# Refining a nanobody against the antitoxin HicB

The target is the bacterial antitoxin HicB.

Target sequence: MKDVMYYKGYYGSVHFDADELIFHGKIEFIRALVSYEATDAKGLKNAFEEAVTDYLETCQAEGIEPETPFKGSLNIRLGQELHRKIAVAAQQKHVSINKFISETLNKAVNED

Starting nanobody, numbered sequentially along the chain: QVQLQESGGGLVQPGGSLRLSCAASGFTSSIARMYWVRQAPGEGREWVSVIYVRSGSTYYADSVKGRFTIARDNVKNTLYLLMDSLKSDDTAVYYCAAEPRIVLGGEPRLHWGQGTQVTVSS

In silico complex, binder last:
């Protein structure tokens, strides 16, 4: 991954602001906004890891379950026509709509 | 819960100095950045200065660079704006704002004070 850091199941972005001479980023793929910044790249990695730890501790203190990136579930809006077509196709293959979609997407992202 | 209270504004002659203060409560361990923002009569809000709490780094708008200094006292949890060489163009309501490091759902990204009036007039 190019401009992405990883720590304890979370991904963090990496950006540099040339006007303020600051590195910054946020935890990606969660709804909460968790930001961090530092004056150099090594410091940014440390700030990211501290931000993840702070997020987990804040969730615990607030009695909130931490969000998990990539839970394997997402909400999509297909529109009526596509929804109908997928339902028919899944029925013809004797699989659930969910299985039909997941198999189709798996082929698409693993297509060579 | 979260509160920001500005003080130190007033009337001053051109060339004079003022020190604004902003007392923060309710979230000091989670603040990422603090700002001074001003609004002149009939104008939109203009960013003035920022301090990054973790690193201590500061940045200023060109219009105030060299004349204003932003500083923070971590023990008192107070943000300051030291204003020197004041000009009539600096007349505005000055707001303190804070950006938490962690913003959970339903919380604002920025917390604002109510402002303090600075008037530079002969």
């Amino acid at each position: 991954m190019k401009d992405v850091m990883y720590y304890k199941g979370y991904y963090g972005s990496v950006h540099f602001d040339a006007d303020e001479l600051i590195f910054h980023g946020k935890i990606e793929f969660i709804r909460a906004l968790v930001s961090y910044e530092a004056t150099d790249a090594k410091g940014l990695k440390n700030a990211f890891e501290e931000a993840v730890t702070d997020y987990l501790e804040t969730c615990q203190a607030e009695g909130i379950e931490p969000e998990t990136p990539f839970k394997g579930s997402l909400n999509i809006r297909l529109g009526q026509e596509l929804h109908r077509k997928i339902a028919v196709a899944a029925q013809q293959k004797h699989v659930s709509i969910n299985k039909f979609i997941s198999e189709t997407l798996n082929k698409a992202v693993n297509e060579d | 819960q979260v509160q920001l209270q500005e003080s130190g504004g007033g009337l001053v002659q051109p060339g004079g100095s003022l020190r604004l203060s902003c007392a923060a409560s309710g979230f000091t361990s989670s603040i990422a950045r603090m700002y001074w923002v001003r609004q002149a009569p009939g104008e939109g809000r203009e960013w003035v200065s920022v301090i990054y709490v973790r690193s201590g780094s500061t940045y200023y708008a060109d219009s105030v660079k060299g004349r204003f200094t932003i500083a923070r006292d971590n023990v008192k949890n107070t943000l300051y704006l030291l204003m020197d060489s004041l000009k009539s163009d600096d007349t505005a309501v000055y707001y303190c704002a804070a950006e938490p490091r962690i913003v959970l759902g339903g919380e604002p990204r920025l917390h604002w004070g109510q402002g303090t009036q600075v008037t530079v007039s002969s």

Every structure described here, and every gain, loss or lack of effect, is a computational estimate rather than a measurement.

## CDR2 and CDR3 contacts

The first variant is R54->K in CDR2. In the starting design, our initial reference, this arginine lies against target A47 and forms a salt bridge with target E50. Computed binding goes down. Lysine keeps the bridge but loses the A47 contact, while binder R101 shifts its own bridge from target D54 to E37. Positive charge alone seems insufficient to stand in for the longer, broader arginine.

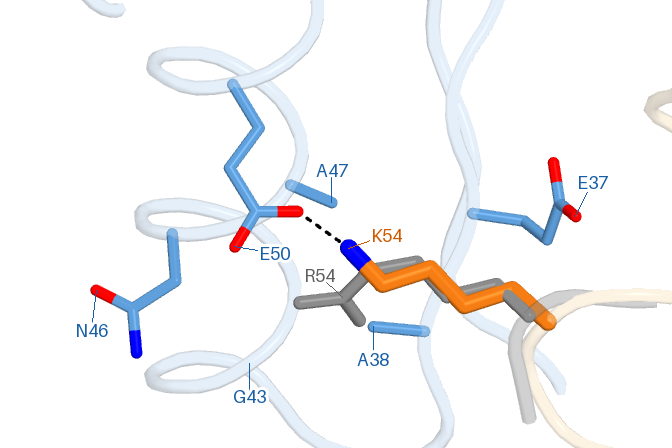
R54->K near target A47 and E50, with the old side chain gray, the new one orange and target residues blue. In every panel, a dashed line is a polar contact in that particular model; some don't hold up in repeat predictions, and the text doesn't count them.

I102->L + R109->D alters CDR3, where the isoleucine sits against target V34, D54 and Y55 and the arginine against target L33. Predicted affinity is much lower, and the binder cannot be placed reliably. An added acid may be unwelcome on this acidic surface, or leucine may fit poorly; the pair does not separate these possibilities.

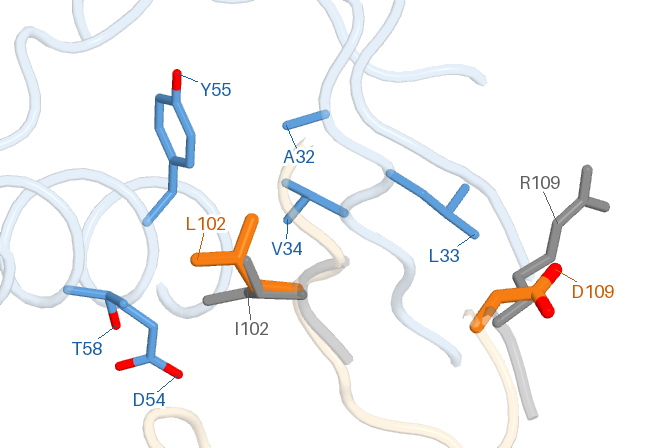
I102->L + R109->D with target L33, V34, D54 and Y55.

S57->L enlarges a CDR2 serine that only grazes target I22 and T39. Computed binding is essentially unchanged, so the reference keeps serine. Leucine makes fuller contact with both residues, but binder Y52 stops resting against target E20, which may offset the gain.

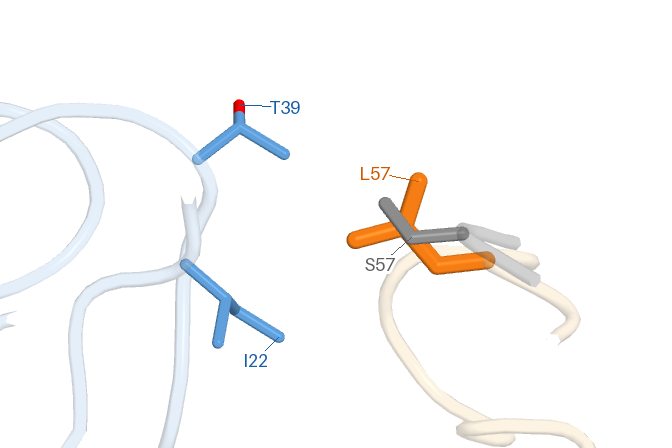
S57->L beside target I22 and T39.

Y52->R + I102->L + V103->I spans both loops. Binder Y52 hydrogen-bonds to target E20 and touches I22 and E37, binder I102 occupies its patch by target V34 and Y55, and binder V103 pairs its backbone with target L33. The modelled interaction gets far weaker. No dependable arrangement emerges, and although losing the aromatic ring is a plausible cause, either conservative replacement could contribute.

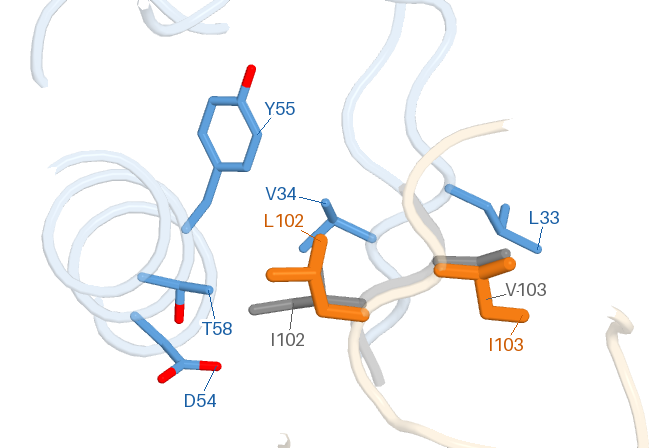
I102->L + V103->I with target L33, V34 and Y55.

In T28->I + P100->R + V103->P, the CDR1 threonine has no consistent partner, the original proline brushes target S35, and the valine makes the backbone bond to target L33. This variant is predicted to bind far worse, with its position uncertain. Proline has no backbone NH and restricts chain shape, so it could disrupt the pairing at position 103, though it is not tested alone.

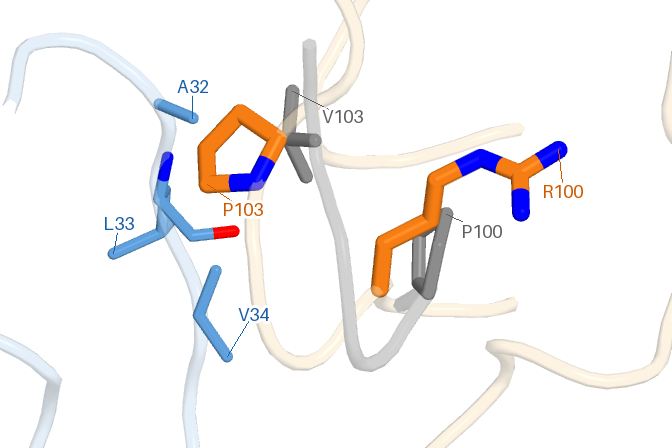
V103->P + P100->R overlaid on the reference pose, with target A32, L33 and V34.

R54->G + Y59->S + L104->V shortens the arginine bridging to target E50, a tyrosine resting on target E20, and a leucine that skims target A32, Y55, T58, E62 and I64. Computed binding goes down sharply, leaving no trustworthy contacts to inspect. Trimming all three probably removes too much contact surface.

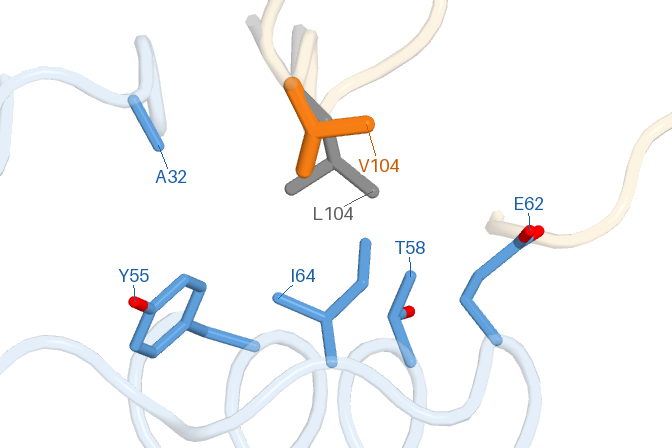
L104->V among target A32, Y55, T58, E62 and I64.

I102->E + L104->T makes two CDR3 side chains polar, the first in firm contact with target V34, D54 and Y55, the second only lightly touching the Y55 helix. Predicted affinity is far lower. The binding geometry is unresolved, but glutamate at 102 would plausibly be costly to bury and be repelled by target D54.

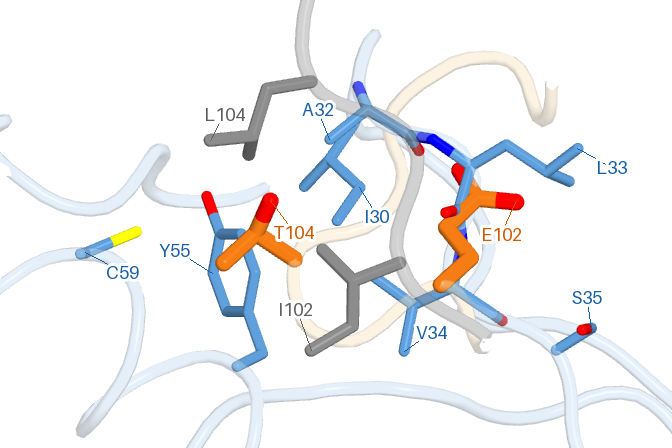
I102->E + L104->T overlaid on the reference pose, with target L33, V34 and Y55.

A32->R + R54->L + I102->F changes a CDR1 alanine at the fringe of target S35 and E37, the arginine paired with target E50, and the isoleucine by target V34 and Y55. The modelled interaction gets much weaker, without a reliable placement. Crowding by the larger residues and loss of the salt bridge are both possible causes. The starting design remains the reference.

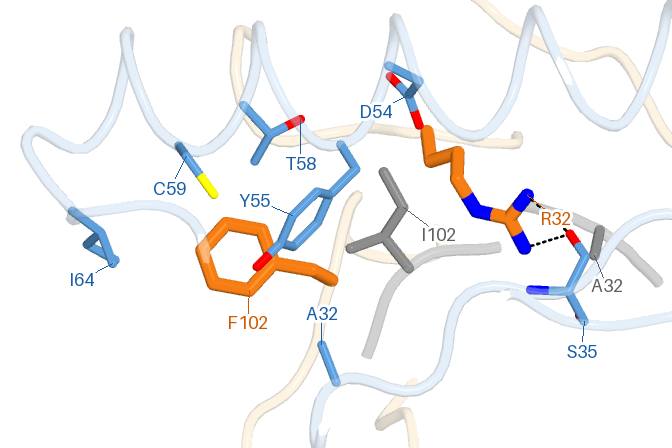
I102->F + A32->R with target S35, D54 and Y55.

## CDR3 along target L33 to S35

S55->T + V103->F replaces a serine in faint contact with target I22 and T39, and the valine lying against target L33. Computed binding goes up, and this variant becomes the reference. Binder F103 retains both the backbone bond and the packing with L33, while binder T55 has no consistent partner.

Elsewhere, binder T28, S30 and R101 gain hydrogen bonds to target E62, D54 and the S35 backbone, respectively. Binder R101 loses its bridge to target D54, and binder Y52 and R109 lose their packing with target E20 and L33. Phenylalanine may cover L33 better, but the credit belongs to the pair.

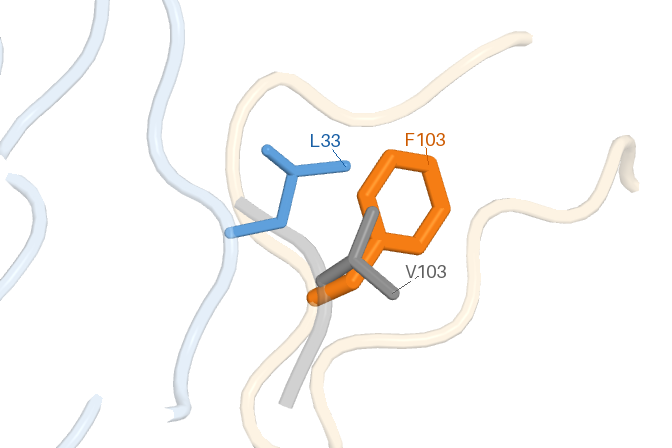
V103->F next to target L33.

I102->R + F103->I puts a charge at the position facing target V34, D54 and Y55 and removes the ring beside target L33. Predicted affinity is much lower, and no clear binding mode remains. Both charges have now fared badly at 102, which suggests a preference for a nonpolar residue, although each came with another replacement.

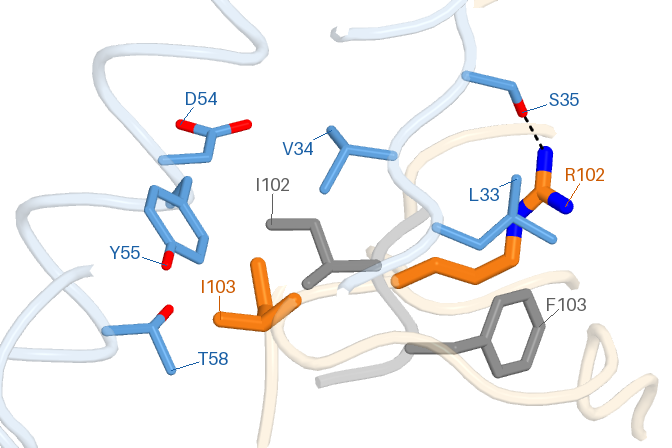
I102->R + F103->I with target L33, V34, D54 and Y55.

R101->K changes an arginine that pairs backbones with target S35, makes a further hydrogen bond to that backbone, and bridges to target E37. The variant is predicted to bind worse. Lysine preserves the backbone pairing but loses the extra bond, instead touching target A51 and bridging to D54. Binder S30 also loses its bond to that aspartate. Arginine's branched tip can reach several partners at once, which may be its advantage here.

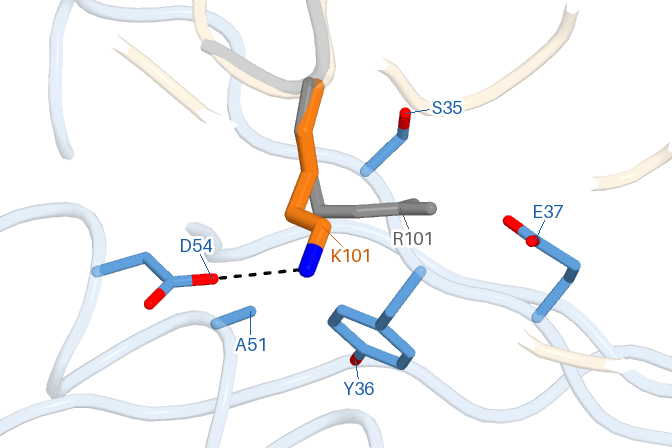
R101->K with target S35, E37, A51 and D54.

## CDR1 and CDR2 at the acidic surface

T28->Y + R54->I replaces the threonine now hydrogen-bonded to target E62 and the arginine at target A47 and E50. The modelled interaction gets weaker. Tyrosine finds no stable partner, isoleucine only grazes target E37, and binder R101 loses its bridge to that glutamate. Polar contacts appear to be given up for little packing in return.

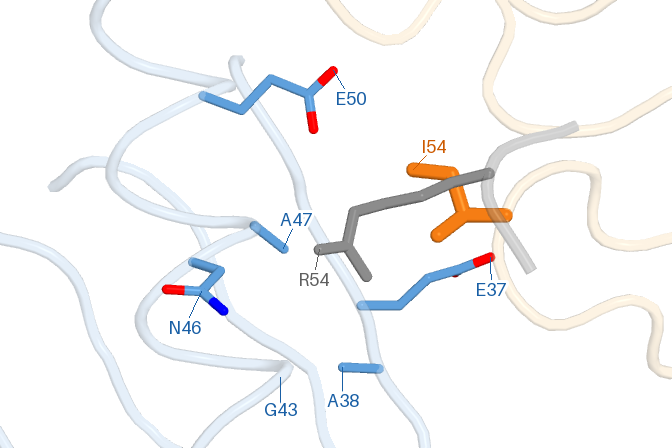
R54->I near target E37, A47 and E50.

S29->R + A32->Q + T55->S changes a serine lying against target T58 and two residues without regular contacts, returning position 55 to its starting identity. Predicted affinity is higher, and all three replacements pass into the reference.

Binder R29 keeps the T58 contact and adds a salt bridge to target E62, binder Q32 reaches target S35 and Y36, and binder S55 hydrogen-bonds to target E37 through both backbone and side chain. Binder R101 regains its bridge to target D54 but loses its extra bond to S35, while the links from binder T28 to target E62 and binder R33 to target E37 disappear. Longer CDR1 side chains and donors facing acids plausibly help, but their shares cannot be separated.

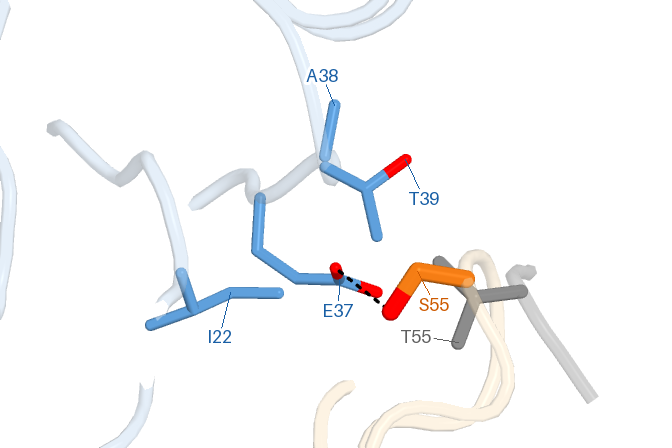
T55->S with target I22, E37, A38 and T39.

R29->Y exchanges the new arginine, which contacts target T58 and E62, for an aromatic residue. Computed binding goes down. Tyrosine holds neither contact. This single replacement supports a contribution from R29 itself, probably because a flexible, positive side chain can reach the glutamate.

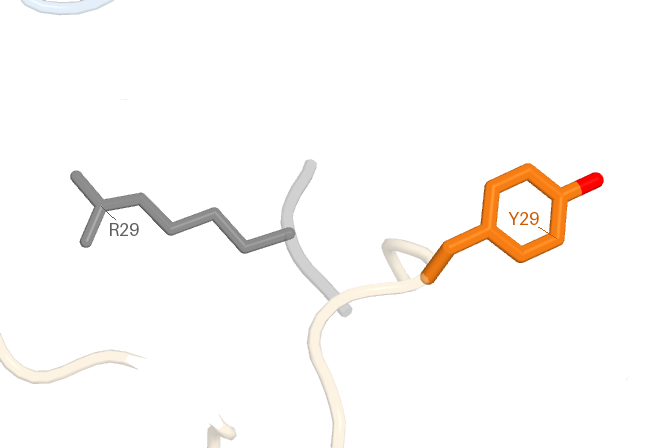
R29->Y with the reference binder overlaid on the new pose, where no target residue is near enough to draw.

R54->L now stands alone. Besides its contacts with target A47 and E50, this arginine has a backbone hydrogen bond to target E37. The variant is predicted to bind far worse. Leucine settles against target E37 and A38, leaving the E50 bridge broken.

The effects spread: binder R29 moves from target T58 and E62 to D54, and binder S30 loses its bond there. New links from binder R33 to target E37 and binder Y59 to target E20 evidently do not compensate. Together with the lysine result, this suggests that position 54 benefits from both arginine's charge and its shape.

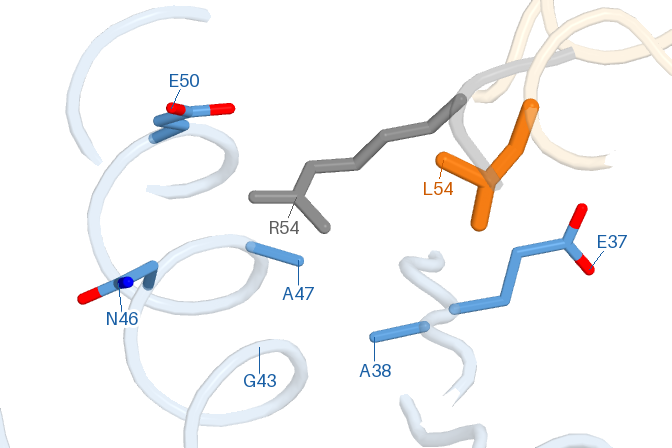
R54->L with target E37, A38, A47 and E50.

V53->N makes a polar residue of a CDR2 valine that only brushes target E37. The modelled interaction gets stronger, and the reference takes on the asparagine. It touches E37 just as lightly, so the contacts do not explain the gain.

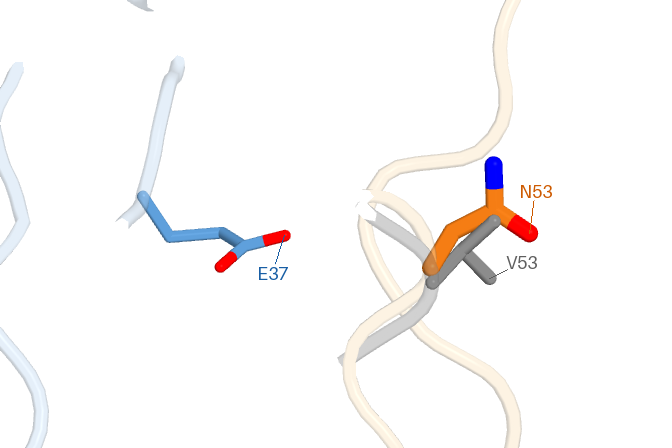
V53->N beside target E37.

Y59->A removes a ring resting against target D19 and E20. Predicted affinity stays about level, and the reference keeps tyrosine. Alanine still contacts E20, suggesting that the ring and its D19 contact add little.

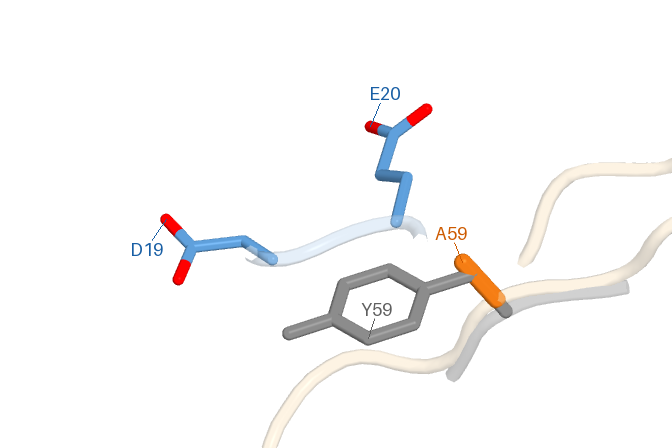
Y59->A with target D19 and E20.

## The interface as a whole

The best design carries S29->R + A32->Q + V53->N + V103->F. It is predicted to bind far better than the starting nanobody, and its interface is modelled with confidence.

Final sequence: QVQLQESGGGLVQPGGSLRLSCAASGFTRSIQRMYWVRQAPGEGREWVSVIYNRSGSTYYADSVKGRFTIARDNVKNTLYLLMDSLKSDDTAVYYCAAEPRIFLGGEPRLHWGQGTQVTVSS

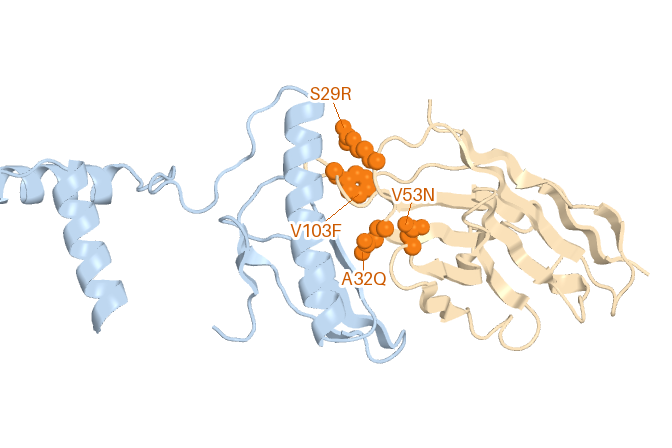
The final complex, with HicB pale blue, the nanobody pale orange and side chains that differ from the start as orange spheres.

The predictions favor a CDR3 that pairs its backbone with target S35 and L33 through binder positions 101 and 103. Arginine is preferred to lysine at 101, and the best design follows it with nonpolar I102, F103 and L104, covering target L33, V34 and Y55. Every variant altering I102 fares much worse, although none changes it alone.

Around this core, the predictions favor arginines and hydrogen-bond donors facing the target's acids. Binder R54 at target E50 has the clearest support, followed by binder R29 at target E62. Binder Y52 and S55 supply hydrogen bonds to target E20 and E37, and binder Q32 reaches the target strand at S35 and Y36. Asparagine is preferred to valine at binder position 53 for no evident reason, whereas positions 57 and 59 tolerate the single changes in size tried.

The predictions argue against replacing the binder's arginines at 29, 54 and 101. More tentatively, since the evidence comes from combined replacements, they also argue against a charge at 102, a proline at 103 and added acids facing this already acidic surface.